A methionine on a target helix, flanked by a tyrosine and an isoleucine, anchors a largely hydrophobic patch that runs across neighbouring strands to polar loops. The target is a replication-relaxation family protein from Bacillaceae, and the binder is a helical miniprotein of 63 residues. All structures and effects described here are computed predictions, and binding has not been measured.

Target: MKKRDLLLLEALEKFRCLSRDQIVSLFFSNLKNPISNCNTVLKRLRDRGYIDVSTDFQPYVYFPKPNTIKKDSMKIPHFLKIVDVYEAFREYQEPTVFTVEPKYIKGLAEPDICCVWLGIPLLVEIQRTRYSLKVFQSKIELYEKLYSSQILLQEPWQNPEQLIHPYVLLISEHRYEINSQLPILQYQNIEQFIGQMAAKYDLKKQISNRTEKTIKTKIEQGRR

Starting binder: MDSYNSEKYVKNLQFTILALMYYAKGDKKKAKKILKDLLKEVDSKDKLYKEISSLYKSYIKKK

Predicted complex (target, then binder):
Amino acid sequence: MKKRDLLLLEALEKFRCLSRDQIVSLFFSNLKNPISNCNTVLKRLRDRGYIDVSTDFQPYVYFPKPNTIKKDSMKIPHFLKIVDVYEAFREYQEPTVFTVEPKYIKGLAEPDICCVWLGIPLLVEIQRTRYSLKVFQSKIELYEKLYSSQILLQEPWQNPEQLIHPYVLLISEHRYEINSQLPILQYQNIEQFIGQMAAKYDLKKQISNRTEKTIKTKIEQGRR
Amino acid sequence: MDSYNSEKYVKNLQFTILALMYYAKGDKKKAKKILKDLLKEVDSKDKLYKEISSLYKSYIKKK
């Protein structure tokens, strides 16, 4: 079992599922024939019983074995979007923390992502459909409860010498009117947020070493 | 109506984020200056003021 194969299996567990094209981008982008090499590896891992596949998507979607979500889950597009967000961040710098669907206390908000990127702690809320005003306001109230509970100040990624509340990053094509004191920023897509920060911070994409650095940092999580 | 999602409030959030990024990069002087300037702009009764003030105080102790 190659080190890349182990990292791929760990990514499938972490992200719940990955499309073939996301696997190519994460693990095969530096190869001469990345798609062909990816398909060869995926066939071997599937034949050996390590992964599962859904052919109901284009490109195909791959899962760990045993599956952490069903192959026909209505949440698959949501998880694939979470991976797209991760890839957007890592184009400039690997997040030091990236947690898919962090678990807090029942009755509080359930962010899609908790991450720390360039020293910025973020809770990312991804909305793929427009919510009614009432549904949106209820979700904001759950974030207000999460914030006031103080649980976020106890997270393992906090610096004990300087506790900091994360910023809520709302990603939605629809721009909502927000009536809350929470630190909420809205963008149509994650690339708009990153692009704005990259321009102000003079960030440059790390193209030549991206794949190797990203694989190591993603698997080790919080090592840095 | 409140001002928490006004252009000014959002801009102040974005500058607070920028200060965090400069501090993480090691440009502590620029991070401190951004926070100091923000404390002049943000209402002292606002929760954002409290967070900026806490950050600023922490940053001036770490020379």
């Amino acid at each position: 079992m190659k080190k890349r194969d182990l990292l791929l299996l760990e990514a499938l567990e972490k992200f719940r599922c990955l499309s073939r094209d996301q696997i190519v981008s994460l693990f095969f982008s530096n190869l001469k024939n990345p798609i062909s090499n990816c398909n060869t590896v995926l066939k071997r891992l599937r034949d050996r019983g390590y992964i599962d596949v859904s052919t109901d998507f284009q490109p195909y979607v791959y899962f760990p074995k045993p599956n952490t979500i069903k192959k026909d889950s209505m949440k698959i597009p949501h998880f694939l979007k979470i991976v797209d967000v991760y890839e957007a961040f890592r184009e400039y710098q690997e997040p030091t923390v990236f947690t898919v669907e962090p678990k807090y206390i029942k009755g509080l908000a359930e962010p899609d992502i908790c991450c720390v990127w360039l020293g910025i702690p973020l809770l990312v809320e991804i909305q793929r459909t427009r919510y009614s005003l009432k549904v949106f306001q209820s979700k904001i109230e759950l974030y207000e409860k999460l914030y006031s509970s103080q649980i976020l100040l106890q997270e393992p990624w906090q610096n004990p010498e300087q506790l900091i509340h994360p910023y809520v990053l709302l990603i939605s094509e629809h721009r909502y009117e927000i009536n809350s004191q929470l630190p909420i920023l809205q963008y149509q897509n994650i690339e708009q947020f990153i692009g704005q920060m990259a321009a102000k911070y003079d960030l440059k994409k790390q193209i030549s070493n991206r794949t190797e650095k990203t694989i190591k940092t993603k698997i080790e999580q919080g090592r840095r | 109506m409140d001002s928490y999602n006004s252009e000014k409030y959002v801009k102040n959030l974005q500058f607070t984020i920028l200060a965090l990024m400069y501090y993480a990069k090691g440009d502590k002087k620029k991070a401190k200056k951004i926070l100091k300037d923000l404390l002049k702009e943000v209402d002292s009764k606002d929760k954002l003021y409290k967070e900026i003030s806490s950050l600023y105080k922490s940053y001036i102790k770490k020379k």

Residues numbered up to 63 below are the binder's, and higher numbers are the target's. Binder helix 1 lies across I120, Y167, L185, M197 and Y201, while the N-terminal loop and helix 3 meet the surrounding loops. Each variant is compared with the parent, the best design so far.

With N5→T, in the N-terminal loop, the modelled interaction gets weaker. N5 rests on I178 and hydrogen-bonds to its backbone, whereas threonine only grazes I178 and R175. The shorter side chain probably cannot reach that backbone.

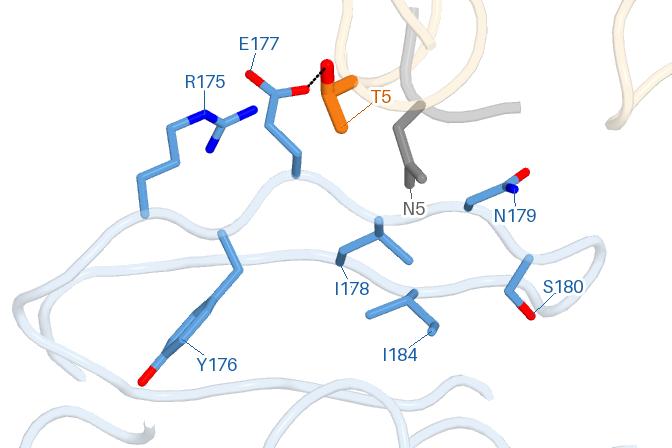
N5→T near target R175 and I178, with the old side chain gray, the new one orange and target residues blue. Each close-up shows one of several predicted models, with close polar atoms joined by dashes; the text counts only contacts that most of the models share.

The pair M1→F and L20→E is predicted to be very damaging, leaving no reliable placement for the binder. M1 hardly reaches E177, but L20 in helix 1 lies against I164 and Y167. A charge on that hydrophobic surface is the likelier cause, though neither swap is tested alone.

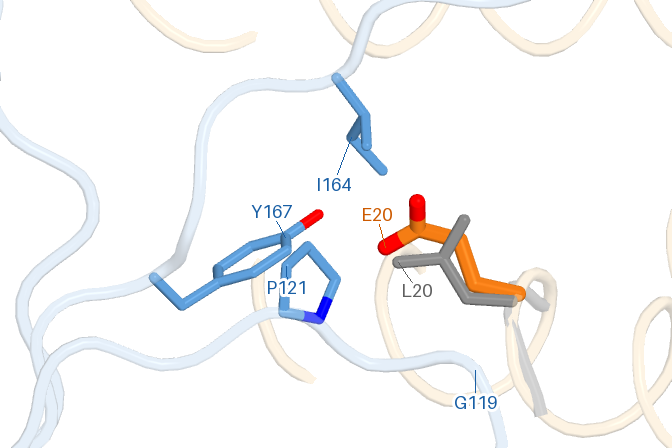
L20→E, overlaid on the parent's pose, beside target I164 and Y167.

M21→V, in helix 1, makes the modelled interface deteriorate. Methionine touches L118, I120, M197 and Y201. Valine loses M197, which suggests that it is too short to fill the site, and K25 also comes away from Y201.

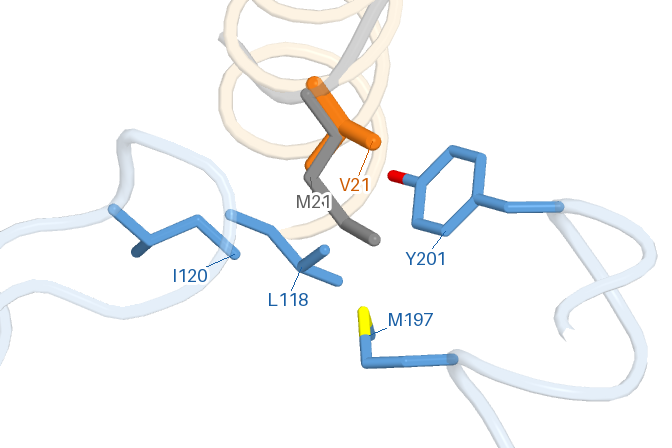
M21→V among target L118, I120, M197 and Y201.

Combining Y9→F, M21→L and S58→V makes the modelled interaction much weaker, with no dependable pose. The swaps remove the hydroxyls that bond Y9 to the Q181 backbone and S58 to Q162, and put a branched side chain at 21. Any of these could be responsible.

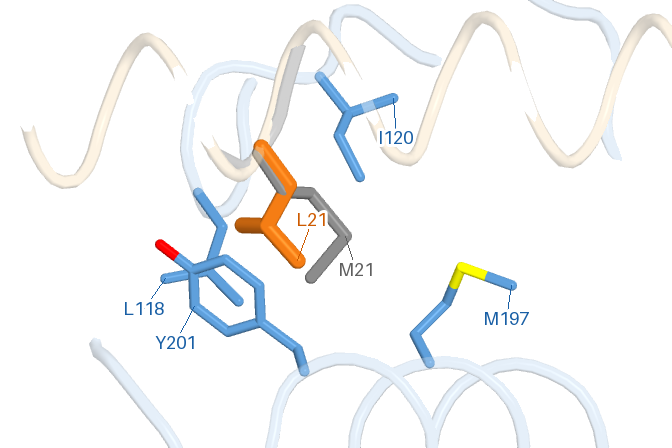
M21→L, overlaid on the parent's pose, with target L118, I120, M197 and Y201.

With Q14→L in helix 1 and K47→R in helix 3, the modelled interface improves. Leucine gives up glutamine's hydrogen bonds to Y187 and Q196 and sits against L185 and Q196. Arginine keeps lysine's contact with Q181 and adds a bond to its backbone. Either swap may help, and both pass into the new parent.

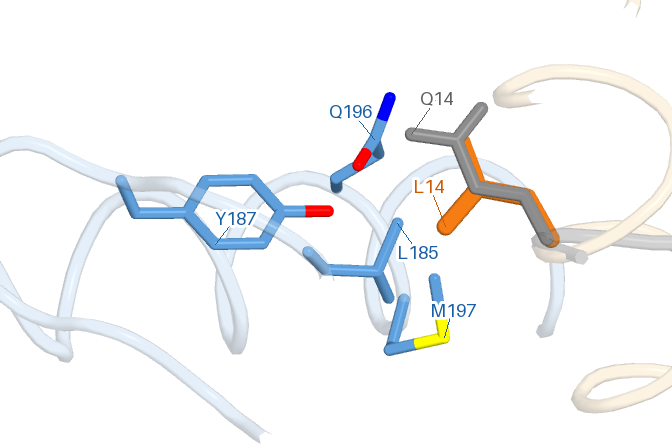
Q14→L beside target L185, Y187 and Q196.

L14→F is predicted to be advantageous and is carried forward. The ring leaves L185, keeps Q196 and reaches M197 and K200. Nearby, I17 gains L185 and M197, and L13 gains I184. The larger hydrophobic side chain appears to seat helix 1 more snugly.

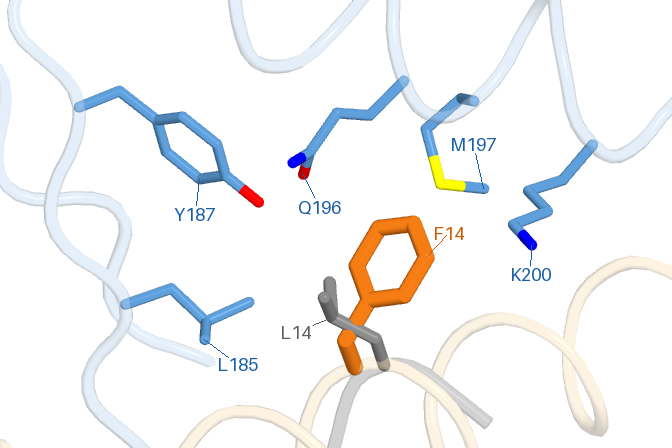
L14→F near target L185, Q196, M197 and K200.

After R47→K, the modelled interaction gets much weaker. Lysine still touches Q181 and even bonds to its backbone, so the local contacts do not explain the drop. The effect may be indirect, since Y9 loses its bonds to the Q181 and L182 backbone and L20 loses I164.

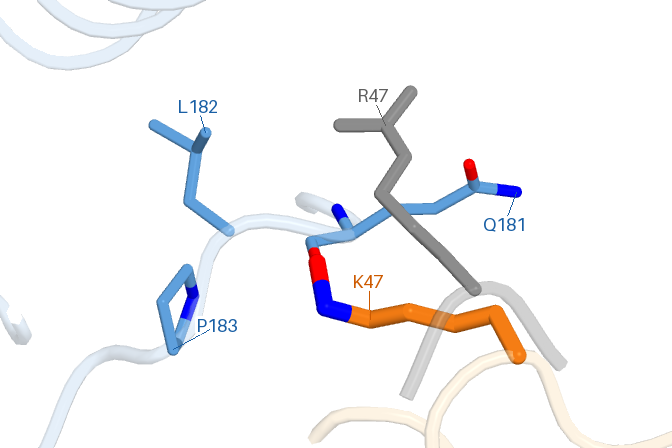
R47→K beside target Q181, L182 and P183.

Under M1→S with F14→D, the modelled interface deteriorates sharply. Position 1 has no lasting contact either way. Aspartate bonds to Q196 and forms a salt bridge with K200, but both it and I17 lose M197. These polar links seem a poor substitute for the ring's packing.

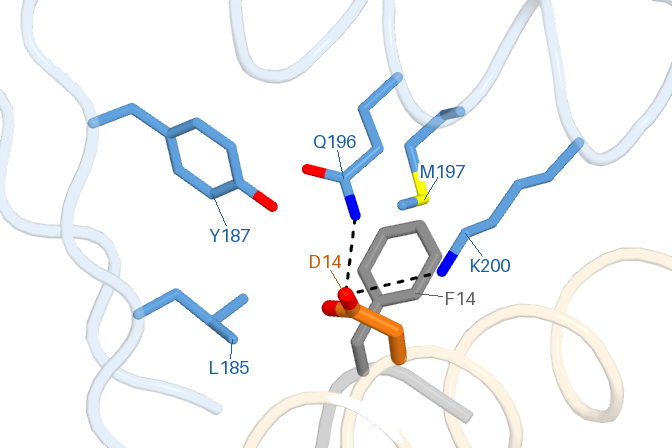
F14→D near target Q196, M197 and K200.

M21→W is predicted to be severely damaging. The binder shifts to a different pose, in which tryptophan touches L118 and G119 and has left I120, M197 and Y201. The rigid indole is probably too bulky for the space that methionine occupies.

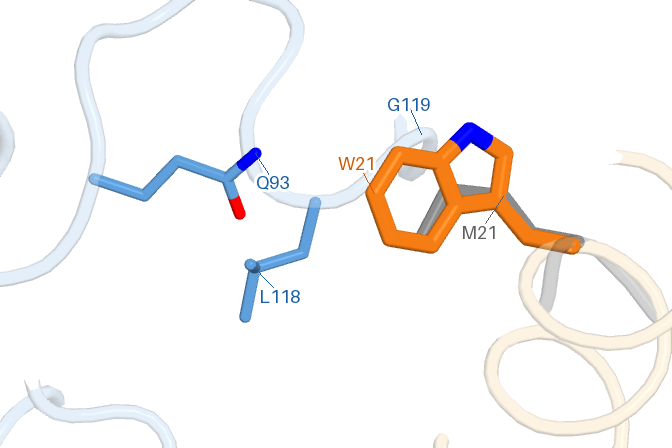
M21→W near target Q93, L118 and G119, with the parent overlaid on the variant's pose.

When Y4→H, F14→P and S58→R are made together, the modelled interaction gets far weaker and the pose becomes uncertain. In the parent, Y4 pairs backbones with I178 and S58 bonds to Q162. Proline is the main suspect, because it removes the ring from M197 and is likely to distort helix 1.

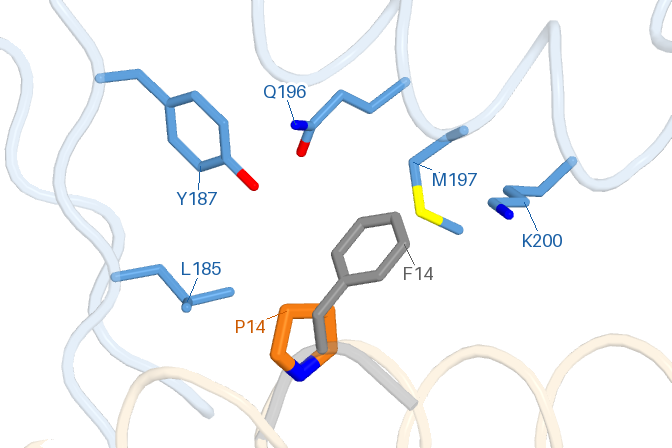
F14→P, overlaid on the parent's pose, with target Q196, M197 and K200.

L18→M plus A24→L, both in helix 1, is predicted to be very damaging, and no trustworthy pose emerges. L18 lies on M197 and K200, while A24 just brushes L118 and G119. Leucine might crowd that loop, or methionine might fit less well at 18.

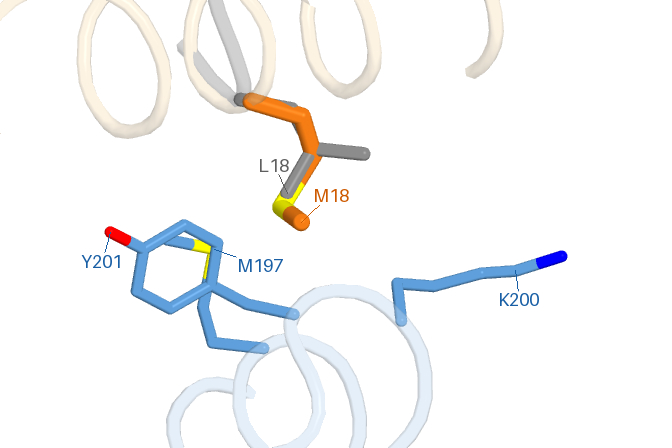
L18→M beside target M197, K200 and Y201.

For M1→D with R47→L, the modelled interface deteriorates greatly and the binder cannot be placed with confidence. M1 has no stable contact to lose, which points to the replacement of the long, polar arginine beside Q181, although the added N-terminal charge could also matter.

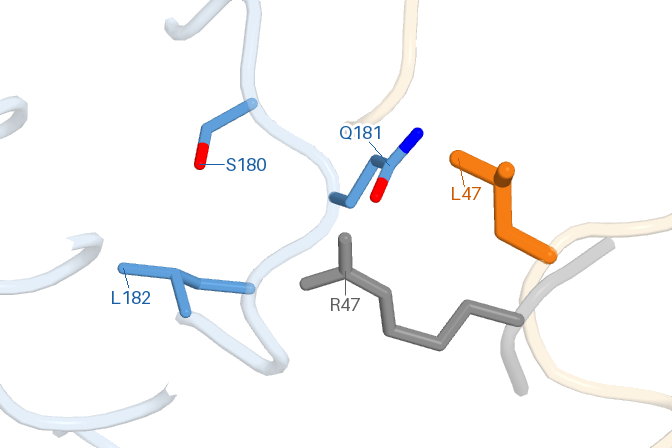
R47→L near target S180, Q181 and L182.

The helix 1 swaps L13→F, L18→F and K25→G make the modelled interaction much weaker, without a credible pose. L13 fits against Y167 and P183 to L185, and L18 against M197 and K200, so rings may overfill these spots. Glycine also removes K25's contacts with Q93 and Y201 and may loosen the helix.

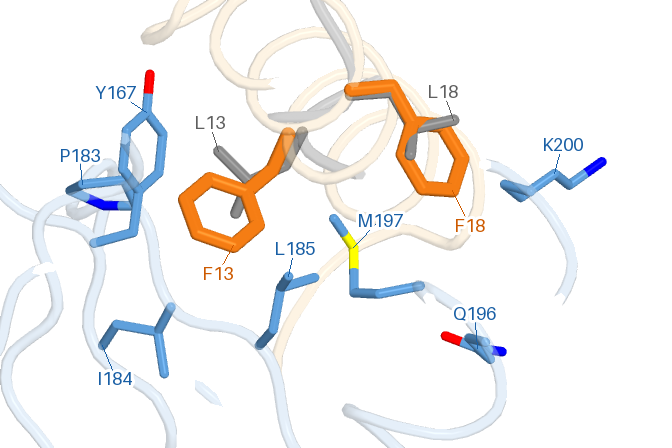
L13→F and L18→F, overlaid on the parent's pose, with target Y167, P183, L185, M197 and K200.

With V10→Q, L55→F and S58→K, the modelled interaction gets stronger. Valine at 10, in helix 1, only skims L185, whereas glutamine lies along L185 and Q186 and bonds to R175 and the Q186 backbone. N5 also gains bonds to the I178 and I184 backbone. In helix 3, F55 keeps Q162 but loses I164, and K58 drops serine's bond to Q162. Q10 is thus the plausible source of the gain, though it is not isolated, and all three swaps join the parent.

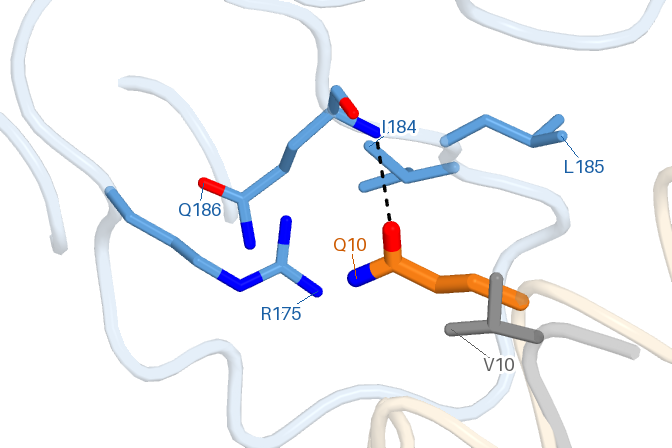
V10→Q beside target R175, L185 and Q186.

F14→Q is predicted to be damaging. Glutamine bonds to Y187 and Q196 and still touches M197, but loses K200, while Q10's bond to R175 and N5's backbone links disappear. As with aspartate, hydrogen bonds apparently fail to make up for the ring.

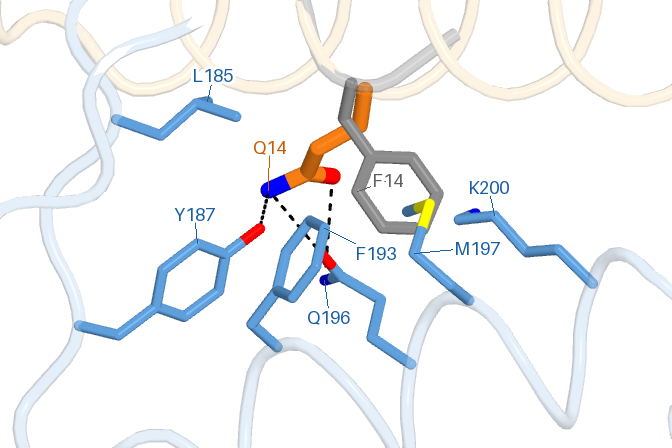
F14→Q among target Y187, Q196, M197 and K200.

Given S3→F, E7→Y and Y23→L, the modelled interface deteriorates badly, leaving the pose unresolved. In the parent, S3 bonds to the I178 backbone, E7 grazes R175 and Y23 rests on Q162. Large rings may not suit this polar edge, but the share of each swap is unknown.

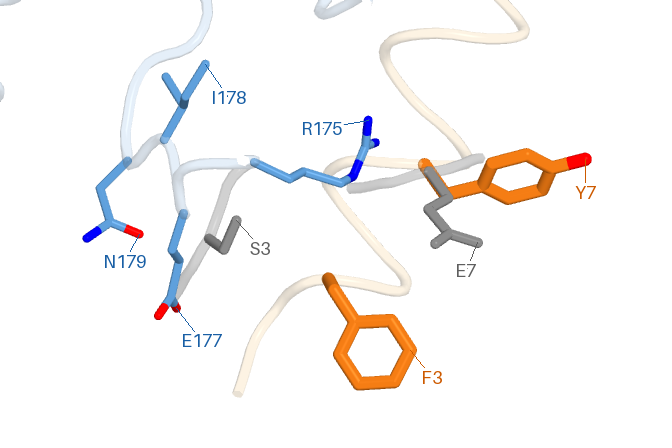
S3→F and E7→Y, overlaid on the parent's pose, near target R175, E177, I178 and N179.

I17→L and L20→F, in helix 1, together make the modelled interaction weaker. L17 trades L185 for L122 and F193, and F20 adds I164 to its neighbours I120 and Y167. However, N5 loses I178 and I184 and moves toward R175 and E177. Repacking the centre may disturb the loop at the edge.

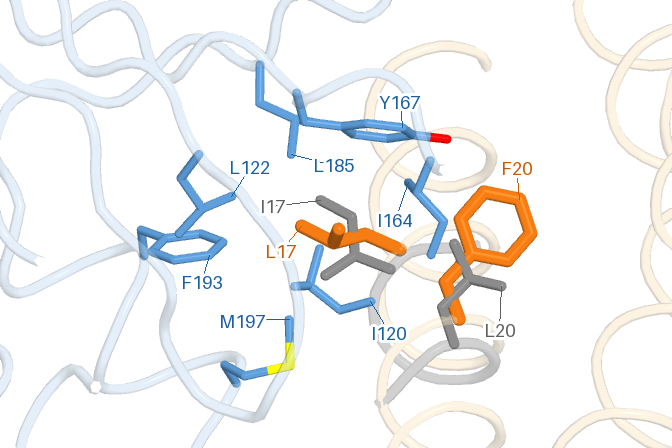
I17→L and L20→F among target I120, L122, I164, Y167, L185 and F193.

The set D2→Q, S3→R and L18→M is predicted to be highly damaging. M18 keeps leucine's partners M197, K200 and Y201, but neither Q2 nor R3 holds onto the target. The bonds from S3 and N5 to I178, N5 to I184 and Q10 to R175 are lost. This suggests a displaced N-terminal loop, without clearing methionine at 18.

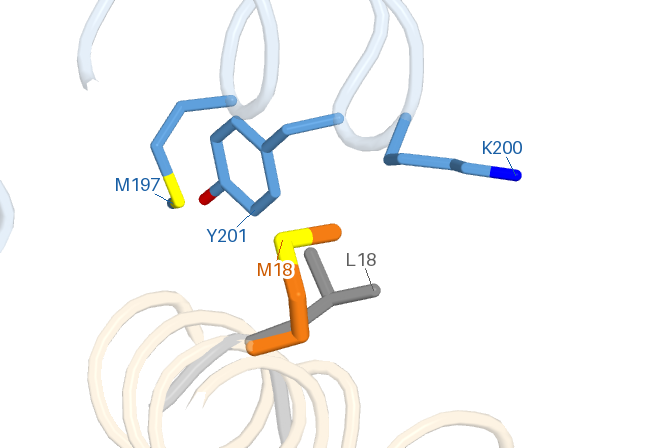
L18→M with target M197, K200 and Y201.

The best design overall carries V10→Q, Q14→F, K47→R, L55→F and S58→K. Its modelled interaction is much stronger than that of the starting binder, and its interface is predicted with confidence.

Final binder: MDSYNSEKYQKNLFFTILALMYYAKGDKKKAKKILKDLLKEVDSKDRLYKEISSFYKKYIKKK

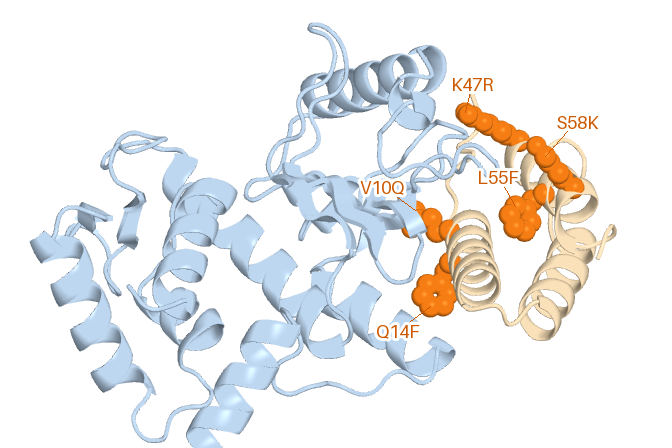
The final complex, with the target pale blue, the binder pale orange and side chains that differ from the start as orange spheres.

For this target, the predictions favor a hydrophobic helix face across I120, Y167, L185, M197 and Y201, supplied by binder L13, F14, I17, L18, L20 and M21. Position 14 does best with phenylalanine, ahead of leucine or glutamine. Position 21 prefers long, flexible methionine to valine or tryptophan. At the rim, the predictions favor polar side chains that reach the target's loops and backbone: asparagine at 5, arginine at 47 and, on evidence from combined swaps, serine at 3, tyrosine at 9 and glutamine at 10. They argue against shortening N5 or replacing R47, even with lysine. Less directly, they also discourage acidic residues or proline on the hydrophobic face, and extra bulk at 13, 18 or 20.